# A three-helix minibinder against a RES domain-containing protein

The starting design is a minibinder of 63 residues arranged in three helices, and the prediction finds no reliable way to seat it on its target, a RES domain-containing protein from Microbacteriaceae.

Target sequence: MLEVLGAARPGVLMFRHTGVFDRARLTVSYVLDPAEHESRLANGMGAETDEYLLAGLLTLPVDDIAPVDARFVKLLSTRKASRAVTIVNDPDGGAWGRRLLGSPVEVIEIEAESMDAAHRWTGYGPRLARTAGGIETFELTKAAHYGIGIVTPDGQRLLEPSTSRPLRWTSARWRFAELVYAQFRELGG

Starting design: STLLEKTLFYLELLQDGGQPAFEIVIQKLKESGKSEETIAEARRQYEQGKKNVAKYKRENLGL

Predicted starting complex, target first:
């Protein structure tokens, strides 16, 4: 089930697997971050899929300590958060923090079972829709318009996904990367 | 897709300046070795989609 696609660059491997994500069956291709993965193994950590916690972490730098937004002080001071952030409380009631986690994977392709299904994952990465075989010109135009790639059951890529527009890094997108990582770990990665 | 579904898609496509998406499809048909007759039919269908949008606007949007 877990496929090794090769090296994205020296020492950095790419993987693919099929899994269920929020009730959608997807085949995902991704780059594993080896330092983040090794750090998580060394600290006995799996994936972090709590999107609210990830939102709090996104407000903090990795390479410096910064004031914690008041919205997140209580959350980030919990034992649950202790492996994801270093927190120093002020006598004045505020806090300073440094994020300890980054994303464990970079998602490079999201293949769904149909164009409507692929469209749902807008903003999470490049998208492919699997077709039954041939595809009408109208459907191909629709896919090209939305930037969704098209792949046949035998792996022929009739259109490539659009990658021309940068995607914003959000807590929702990070959570999805963490779900991919959770399944990577379950599959013996 | 129904005629209505196709017309509503073309309405969206034309509002977003979608001629380049259609030209990508034409280029793909050429790369796949399709005949000039097939390519001409694809272009005719696209032009018919634009006419269907104009009709839809007149009949449903008062334009």
């Amino acid at each position: 089930m877990l496929e090794v696609l090769g090296a994205a660059r020296p020492g950095v491997l790419m993987f693919r697997h099929t899994g269920v994500f929020d009730r959608a069956r997807l085949t995902v291709s991704y780059v594993l971050d080896p330092a983040e993965h090794e750090s998580r193994l060394a600290n006995g950590m799996g994936a972090e899929t709590d999107e609210y916690l990830l939102a709090g972490l996104l407000t903090l730098p990795v390479d410096d300590i910064a004031p914690v937004d008041a919205r997140f002080v209580k959350l980030l001071s919990t034992r649950k958060a202790s492996r994801a952030v270093t927190i120093v409380n002020d006598p004045d009631g505020g806090a300073w923090g440094r994020r300890l986690l980054g994303s464990p994977v970079e998602v490079i392709e999201i293949e769904a079972e149909s164009m409507d299904a692929a469209h749902r994952w807008t903003g999470y990465g490049p998208r492919l829709a699997r077709t039954a075989g041939g595809i009408e010109t109208f459907e191909l135009t629709k896919a090209a318009h939305y930037g969704i790639g098209i792949v046949t059951p035998d792996g022929q890529r009739l259109l490539e996904p659009s990658t021309s527009r940068p995607l914003r890094w959000t807590s929702a997108r990070w959570r999805f990367a963490e779900l991919v990582y959770a399944q990577f770990r379950e599959l013996g990665g | 897709s129904t005629l209505l579904e196709k017309t509503l898609f073309y309405l969206e496509l034309l509002q977003d300046g979608g001629q380049p998406a259609f030209e990508i499809v034409i280029q793909k048909l050429k790369e796949s070795g399709k005949s000039e007759e097939t390519i001409a039919e694809a272009r005719r269908q696209y032009e018919q989609g634009k006419k269907n949008v104009a009709k839809y606007k007149r009949e449903n949007l008062g334009l």

All structures and binding effects here are model predictions, and experiments might show otherwise. Each trial makes substitutions in the baseline, the best design so far, and is compared with it. Residues numbered up to 63 are the binder's; all higher numbers are the target's.

## Helices 1 and 2

Trial 1 puts alanine in place of Ser1 at the N-terminus and, on helix 1, alanine in place of Tyr10 and isoleucine in place of Leu13. Without a settled pose, the old residues have no assignable contacts. For this variant, the predicted strength of binding shrinks. It too lacks a dependable pose, so contacts cannot explain the drop.

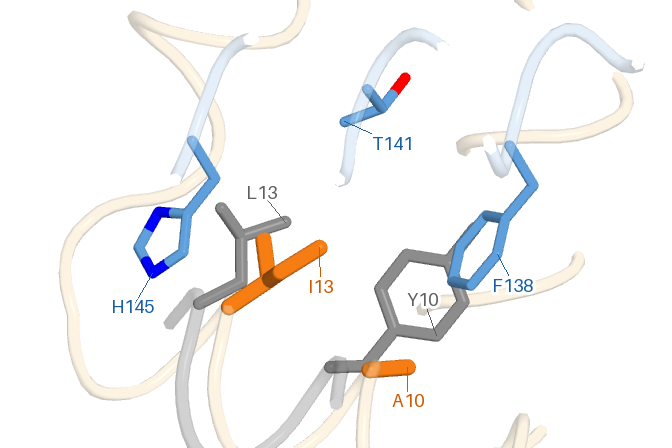
Isoleucine in place of Leu13 and alanine in place of Tyr10, with target Phe138, Thr141 and His145; in close-ups, old side chains are gray, new ones orange and target residues blue. Only one of the repeated predictions is pictured each time, with dashes for its possible hydrogen bonds; the discussion ignores those that don't recur across predictions.

Trial 2 tries isoleucine in place of both Phe9, on helix 1, and Lys28, on helix 2, neither of which has a known partner. The variant is predicted to bind less avidly than the baseline. Its placement remains uncertain, leaving no structural explanation.

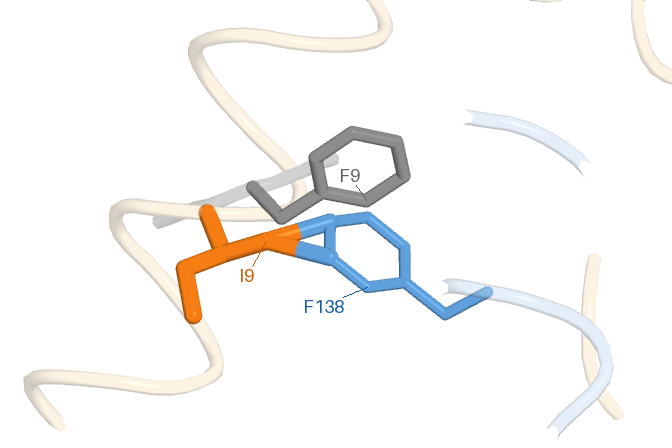
Isoleucine in place of Phe9, with target Phe138 and the old binder laid onto the new pose.

Trial 3, again on the unseated starting design, puts lysine in place of Ile24 and arginine in place of Lys28, both on helix 2. In the model, the pair seems highly favorable to binding, and it is carried forward. The binder now settles against the target helix running from Thr137 to Tyr146 and a nearby loop. Arg28 hydrogen-bonds to the backbone of Ala144 and Glu160 and rests against Ala144 and Ser162, plausibly because its guanidinium group can bridge separate carbonyls. Lys24 makes no lasting contact, but removing an exposed hydrophobic side chain may discourage competing poses. The two effects cannot be separated.

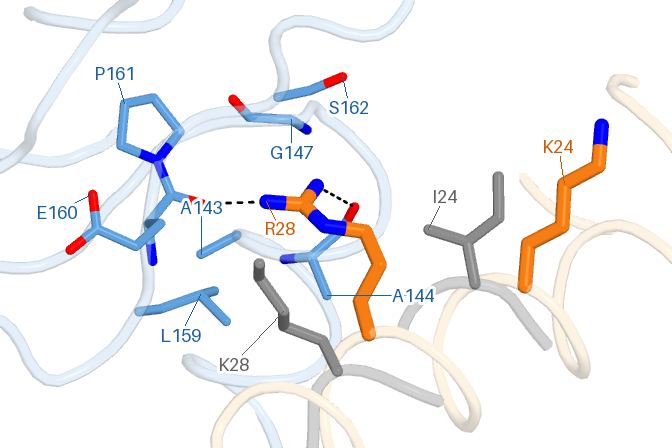
Arginine in place of Lys28 and lysine in place of Ile24, with target Ala144, Glu160, Ser162 and neighbors, the old binder laid onto the new pose.

## Along the target helix and its neighboring loop

Trial 4 uses leucine in place of Tyr10, histidine in place of Phe22 and phenylalanine in place of Leu29. Tyr10 lies against target Phe138; on helix 2, Phe22 grazes Thr141, and Leu29 just reaches Leu140, Ala144 and Leu159. The set appears neutral in the prediction, so the baseline stands. Leu10 still meets Phe138, His22 loses touch, and Phe29 sits against Leu140, Thr141 and Ala144. Losses elsewhere, such as Ser1 leaving Phe138, may offset the fuller packing.

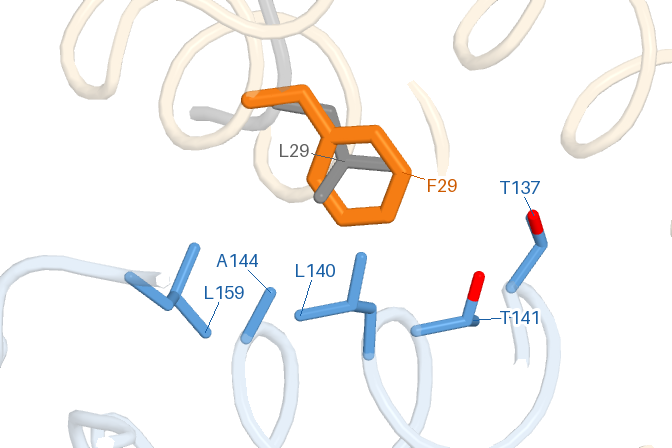
Phenylalanine in place of Leu29, with target Leu140, Thr141, Ala144 and neighbors.

Trial 5 has lysine in place of Leu13, glutamate in place of Asp16 and isoleucine in place of the loosely packed Leu29. Leu13 and Asp16 both lean on target His145, and Asp16 hydrogen-bonds to it. The computed strength of binding falls. Ile29 fits against Leu140, Thr141 and Ala144, but Lys13 only brushes His145 and Glu16 lets go. A weaker hold on that ring is a likely cause, although Ser1 and Lys6 also lose their contacts.

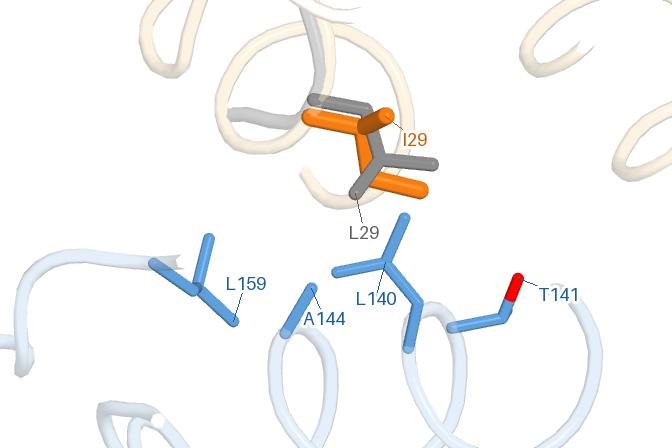
Isoleucine in place of Leu29, with target Leu140, Thr141, Ala144 and Leu159.

Trial 6 brings phenylalanine in place of Tyr10, asparagine in place of Ser32 and isoleucine in place of Lys34. Tyr10 rests on target Phe138, and Ser32, on helix 2, skims Leu158, Leu159 and Glu160. Lys34, in the following loop, lies on Leu140 and hydrogen-bonds to the Leu158 backbone. The variant is expected to bind more avidly and becomes the baseline. Phe10 keeps the Phe138 contact, while Asn32 reaches Leu159 and hydrogen-bonds to the Glu160 backbone. Ile34 gives up the lysine's bond but offers Leu140 a nonpolar partner, and Thr38 now meets Thr137. A closer fit around the loop may explain the gain, though no substitution is isolated.

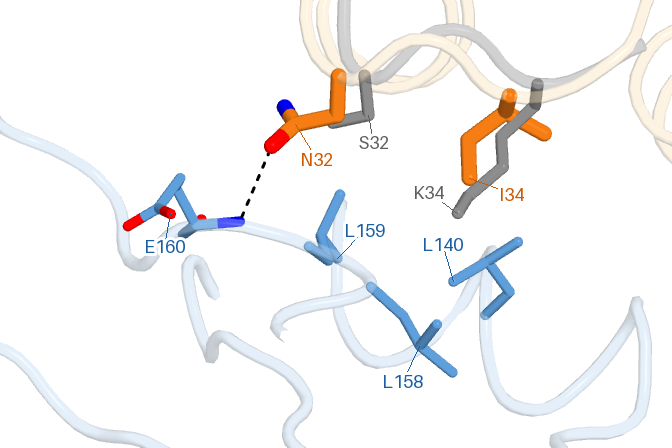
Asparagine in place of Ser32 and isoleucine in place of Lys34, with target Leu140, Leu158, Leu159 and Glu160.

Trial 7 sets alanine in place of Glu12, which hydrogen-bonds to target Tyr146, and tryptophan in place of Asn32, the partner of Leu159 and Glu160. The pair seems unfavorable to modelled binding. Trp32 keeps the backbone bond and spreads onto Ala143 and Ala144, but Ala12 loses Tyr146 and Asp16 loses its bond to His145. The bulky ring may disturb the seating, or helix 1 may simply hold less well.

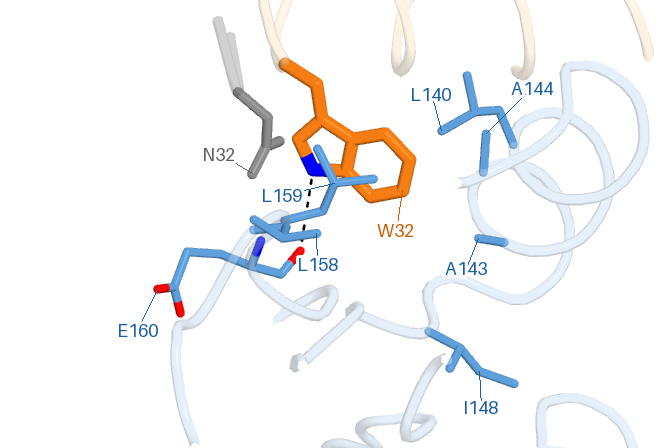
Tryptophan in place of Asn32, with target Ala143, Ala144, Leu159, Glu160 and neighbors.

## The flanks of the interface

Trial 8 puts tyrosine in place of Leu13, against target His145, and aspartate in place of Glu41, which touches Thr137 from helix 3. In the prediction, this appears to compromise binding. Tyr13 stays on His145 and Asp41 adds a hydrogen bond to Thr137. However, Phe9 leaves Thr141, Glu12 no longer packs on Tyr146, and Asp16 loses its His145 bond, suggesting that the tyrosine unsettles its neighbors.

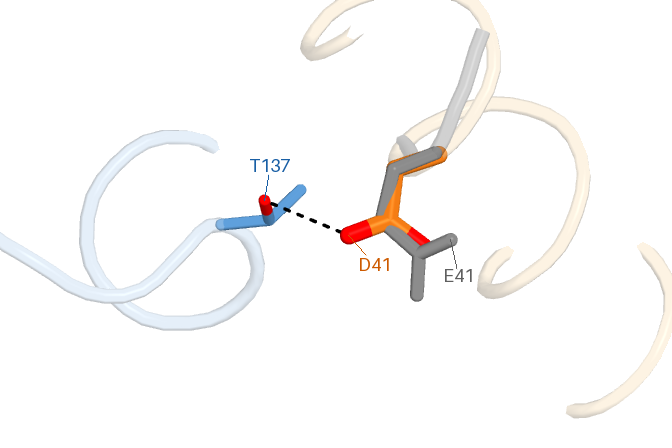
Aspartate in place of Glu41, with target Thr137.

Trial 9 tests lysine in place of Leu4, tyrosine in place of Phe10 and glutamate in place of Leu63. Of the old residues, only Phe10 touches the target, at Phe138. The predicted strength of binding persists, and the baseline is unchanged. Tyr10 keeps that contact, although Gln45 stops packing on Phe138. The new charges stay clear of the target, probably explaining their lack of effect.

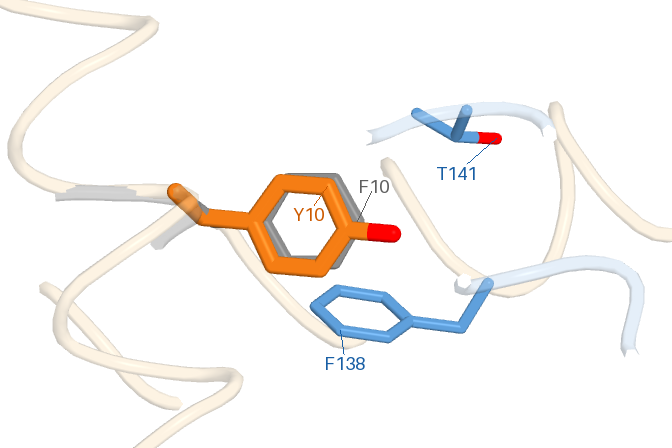
Tyrosine in place of Phe10, with target Phe138 and Thr141.

Trial 10 places tyrosine in place of Val25, tryptophan in place of Arg28 and glutamine in place of Thr38. Val25 covers target Thr141, Ala144 and His145, Arg28 bridges the Ala144 and Glu160 backbones, and Thr38 touches Thr137. The variant is predicted to bind about as well as the baseline, which stays. Tyr25 hydrogen-bonds to His145, Trp28 retains the Glu160 bond, and Gln38 bonds to Thr137 and the Ile135 backbone. These gains may balance the loss of the Ala144 bond, the Leu13 contact and the Asp16 bond to His145.

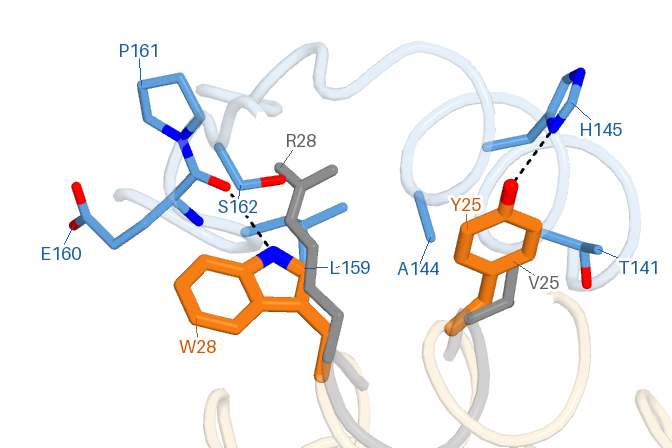
Tryptophan in place of Arg28 and tyrosine in place of Val25, with target Ala144, His145, Glu160 and neighbors.

Trial 11 introduces lysine in place of Ser1, which touches target Phe138 and hydrogen-bonds to Glu139, and tyrosine in place of Glu12, the partner of Tyr146. The pair seems inconsequential for computed binding and is not kept. Lys1 lies along Phe138 and Glu139, close to the like charge of Lys142, while Tyr12 finds no stable partner. The Tyr146 bond thus looks dispensable.

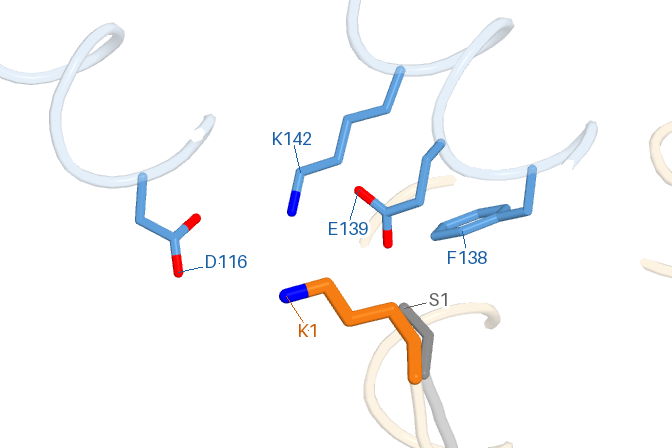
Lysine in place of Ser1, with target Asp116, Phe138, Glu139 and Lys142.

## The faces around Phe138 and Leu140

Trial 12 uses methionine in place of Leu29 and asparagine in place of Gln45. Leu29 sits on target Leu140 and Ala144; Gln45, on helix 3, touches Thr137 and Phe138 and bonds to the latter's backbone. The model shows an apparently neutral change, so the baseline holds. Met29 covers Leu140 and Thr141, preserving a nonpolar contact. The shorter Asn45 scarcely reaches the target, perhaps offset by a new bond from Glu41 to Thr137.

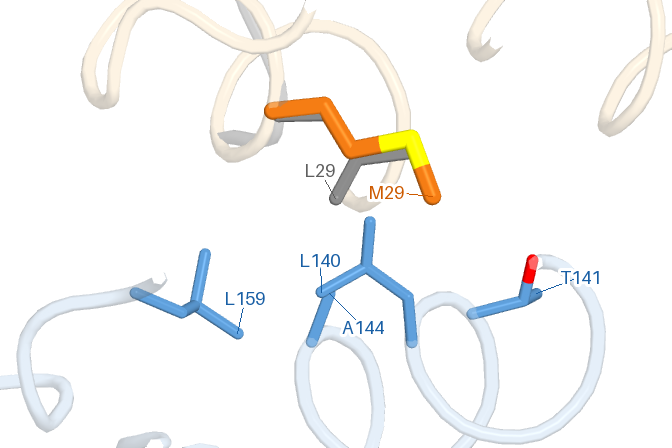
Methionine in place of Leu29, with target Leu140, Thr141, Ala144 and Leu159.

Trial 13 has tyrosine in place of both Phe10, on target Phe138, and Asn60, which sits away from the interface on helix 3. Predicted binding holds steady, and neither is kept. Tyr60 touches nothing on the target, Tyr10 stays on Phe138, and Gln45 again loses its packing there. This tolerance of tyrosine suggests that the gain in trial 6 came mainly from positions 32 and 34.

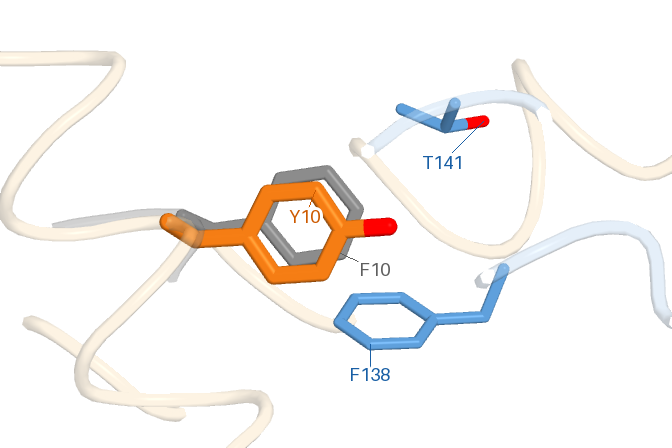
Tyrosine in place of Phe10, with target Phe138 and Thr141.

Trial 14 puts arginine in place of Phe9, glutamine in place of Glu12 and leucine in place of Ala42. Phe9 nestles among target Phe138, Thr141, Lys142, His145 and Tyr146; Glu12 bonds to Tyr146, and Ala42 grazes Thr137 and Thr141. The variant is expected to bind far less avidly than the baseline. No dependable pose survives. A positive charge in a largely aromatic niche beside Lys142 is the chief suspect, though Leu42 could also crowd the interface.

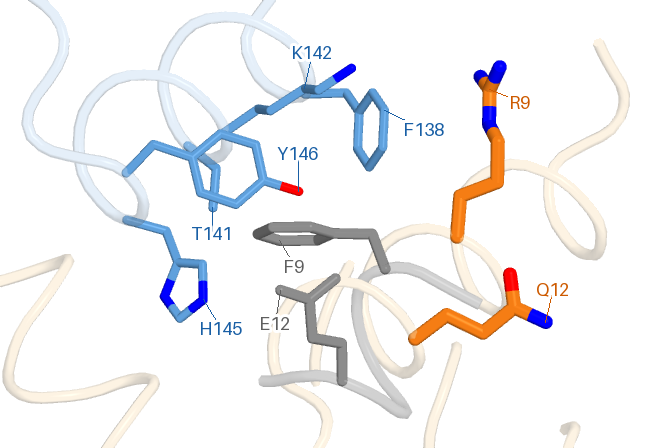
Arginine in place of Phe9 and glutamine in place of Glu12, with target Phe138, Thr141, Lys142, His145 and Tyr146.

Trial 15 tries phenylalanine in place of Leu29, on target Leu140 and Ala144, and valine in place of the noncontacting Asn60. The pair seems to matter little to modelled binding, and the baseline remains. Val60 stays off the target, while Phe29 keeps both contacts and adds Thr141. The patch apparently accepts a larger hydrophobic group without rewarding it.

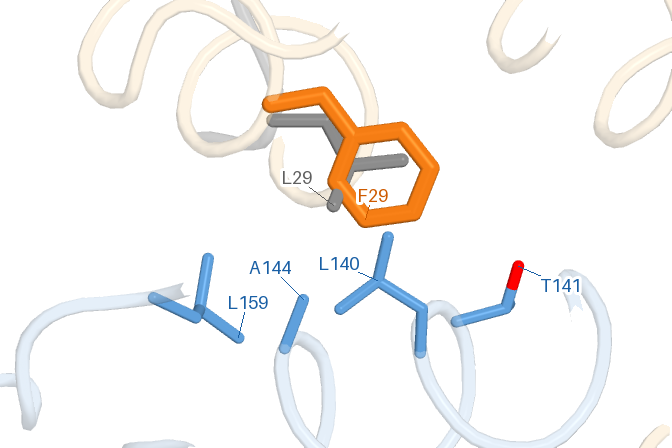
Phenylalanine in place of Leu29, with target Leu140, Thr141, Ala144 and Leu159.

Trial 16 sets tyrosine in place of Phe10, on target Phe138, and lysine in place of Leu29, on Leu140 and Ala144. In the prediction, this appears to compromise binding severely. The binder shifts, Tyr10 loses contact, and Lys29 forms a salt bridge with Asp90, outside the original site. Since Tyr10 is tolerated in other trials, the likely cause is the cost of burying a charge on the nonpolar patch.

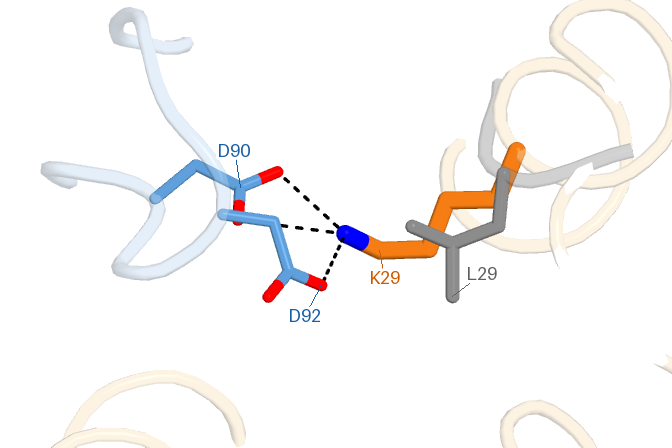
Lysine in place of Leu29, with target Asp90 and Asp92, the old binder laid onto the new pose.

## Around His145 and Tyr146

Trial 17 uses aspartate in place of Glu12, asparagine in place of Asp16 and serine in place of Val25. The old residues respectively bond to target Tyr146, bond to His145, and cover Thr141, Ala144 and His145. The computed strength of binding persists, leaving the baseline in place. Asp12 just brushes His145, Asn16 disengages and Ser25 keeps only Ala144. The lost hydrogen bonds may be worth little at this exposed edge, and new packing of Phe22 on Thr141 and Leu29 on Leu159 may compensate.

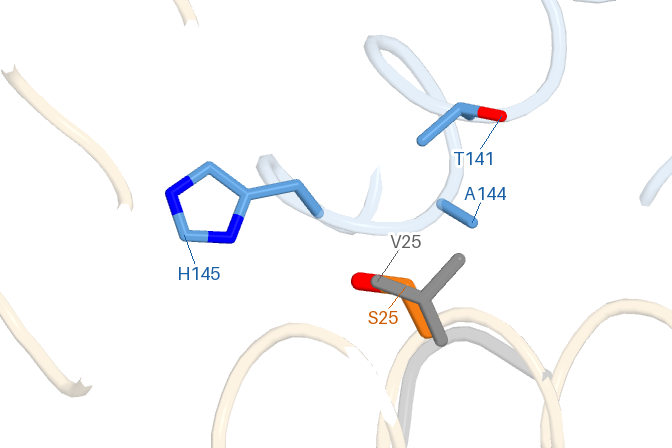
Serine in place of Val25, with target Thr141, Ala144 and His145.

Trial 18 brings asparagine in place of Lys6, valine in place of Glu12 and asparagine in place of Leu13, whose target partners are Phe138, Tyr146 and His145 respectively. The variant is predicted to bind less avidly than the baseline. Asn13 hydrogen-bonds to His145, but Asn6 and Val12 fall out of contact, Ser1 detaches and Phe9 leaves Lys142. The new bond probably cannot repay the packing lost along helix 1.

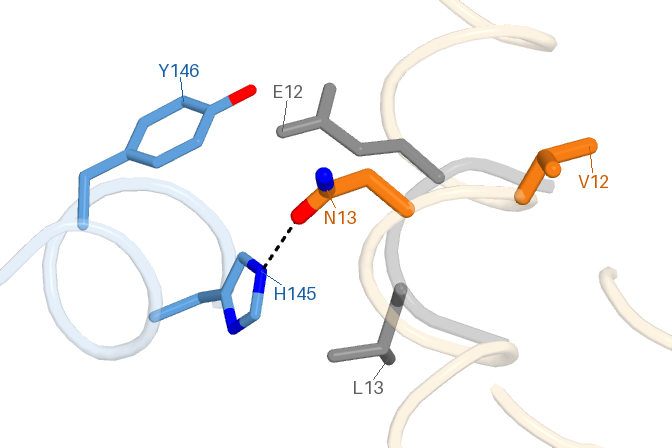
Valine in place of Glu12 and asparagine in place of Leu13, with target His145 and Tyr146.

## What the target wants

The best design is that of trial 6, carrying Phe10, Lys24, Arg28, Asn32 and Ile34. It has a confidently modelled interface and is predicted to bind far better than the start.

Best design: STLLEKTLFFLELLQDGGQPAFEKVIQRLKENGISEETIAEARRQYEQGKKNVAKYKRENLGL

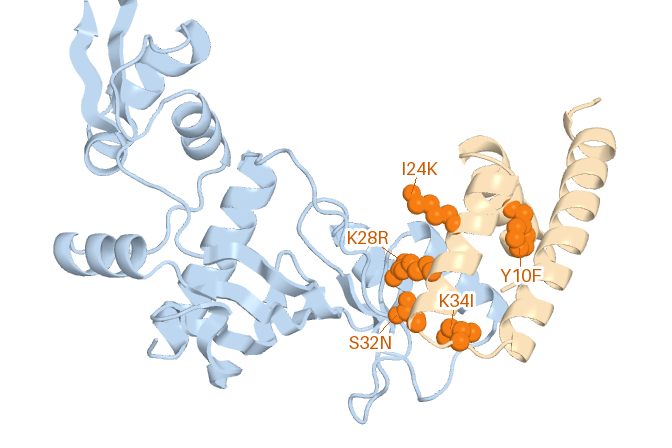
The whole final complex, with the target pale blue, the binder pale orange and side chains that differ from the start as orange spheres.

The predictions favor nonpolar cover along the target helix from Thr137 to Tyr146. On the binder, that means phenylalanine at 9, phenylalanine or tyrosine at 10 against Phe138, and leucine at 13 against His145. Every variant that changes position 9 or 13 fares worse, though always alongside other substitutions. Position 29 needs a hydrophobic side chain over Leu140, with leucine, methionine and phenylalanine all serving, and isoleucine suits the neighboring position 34.

At the target loop, the predictions favor hydrogen-bond donors that reach the Glu160 backbone: arginine at 28, which arrives together with lysine at 24, and asparagine at 32. Positions 1, 12, 16, 25 and 45 can give up contacts at little predicted cost, and changes at 4, 60 and 63 show no benefit. The main thing to avoid is a positive charge at 9 or 29, with added bulk at 13 or 32 also suspect, even when it brings new contacts.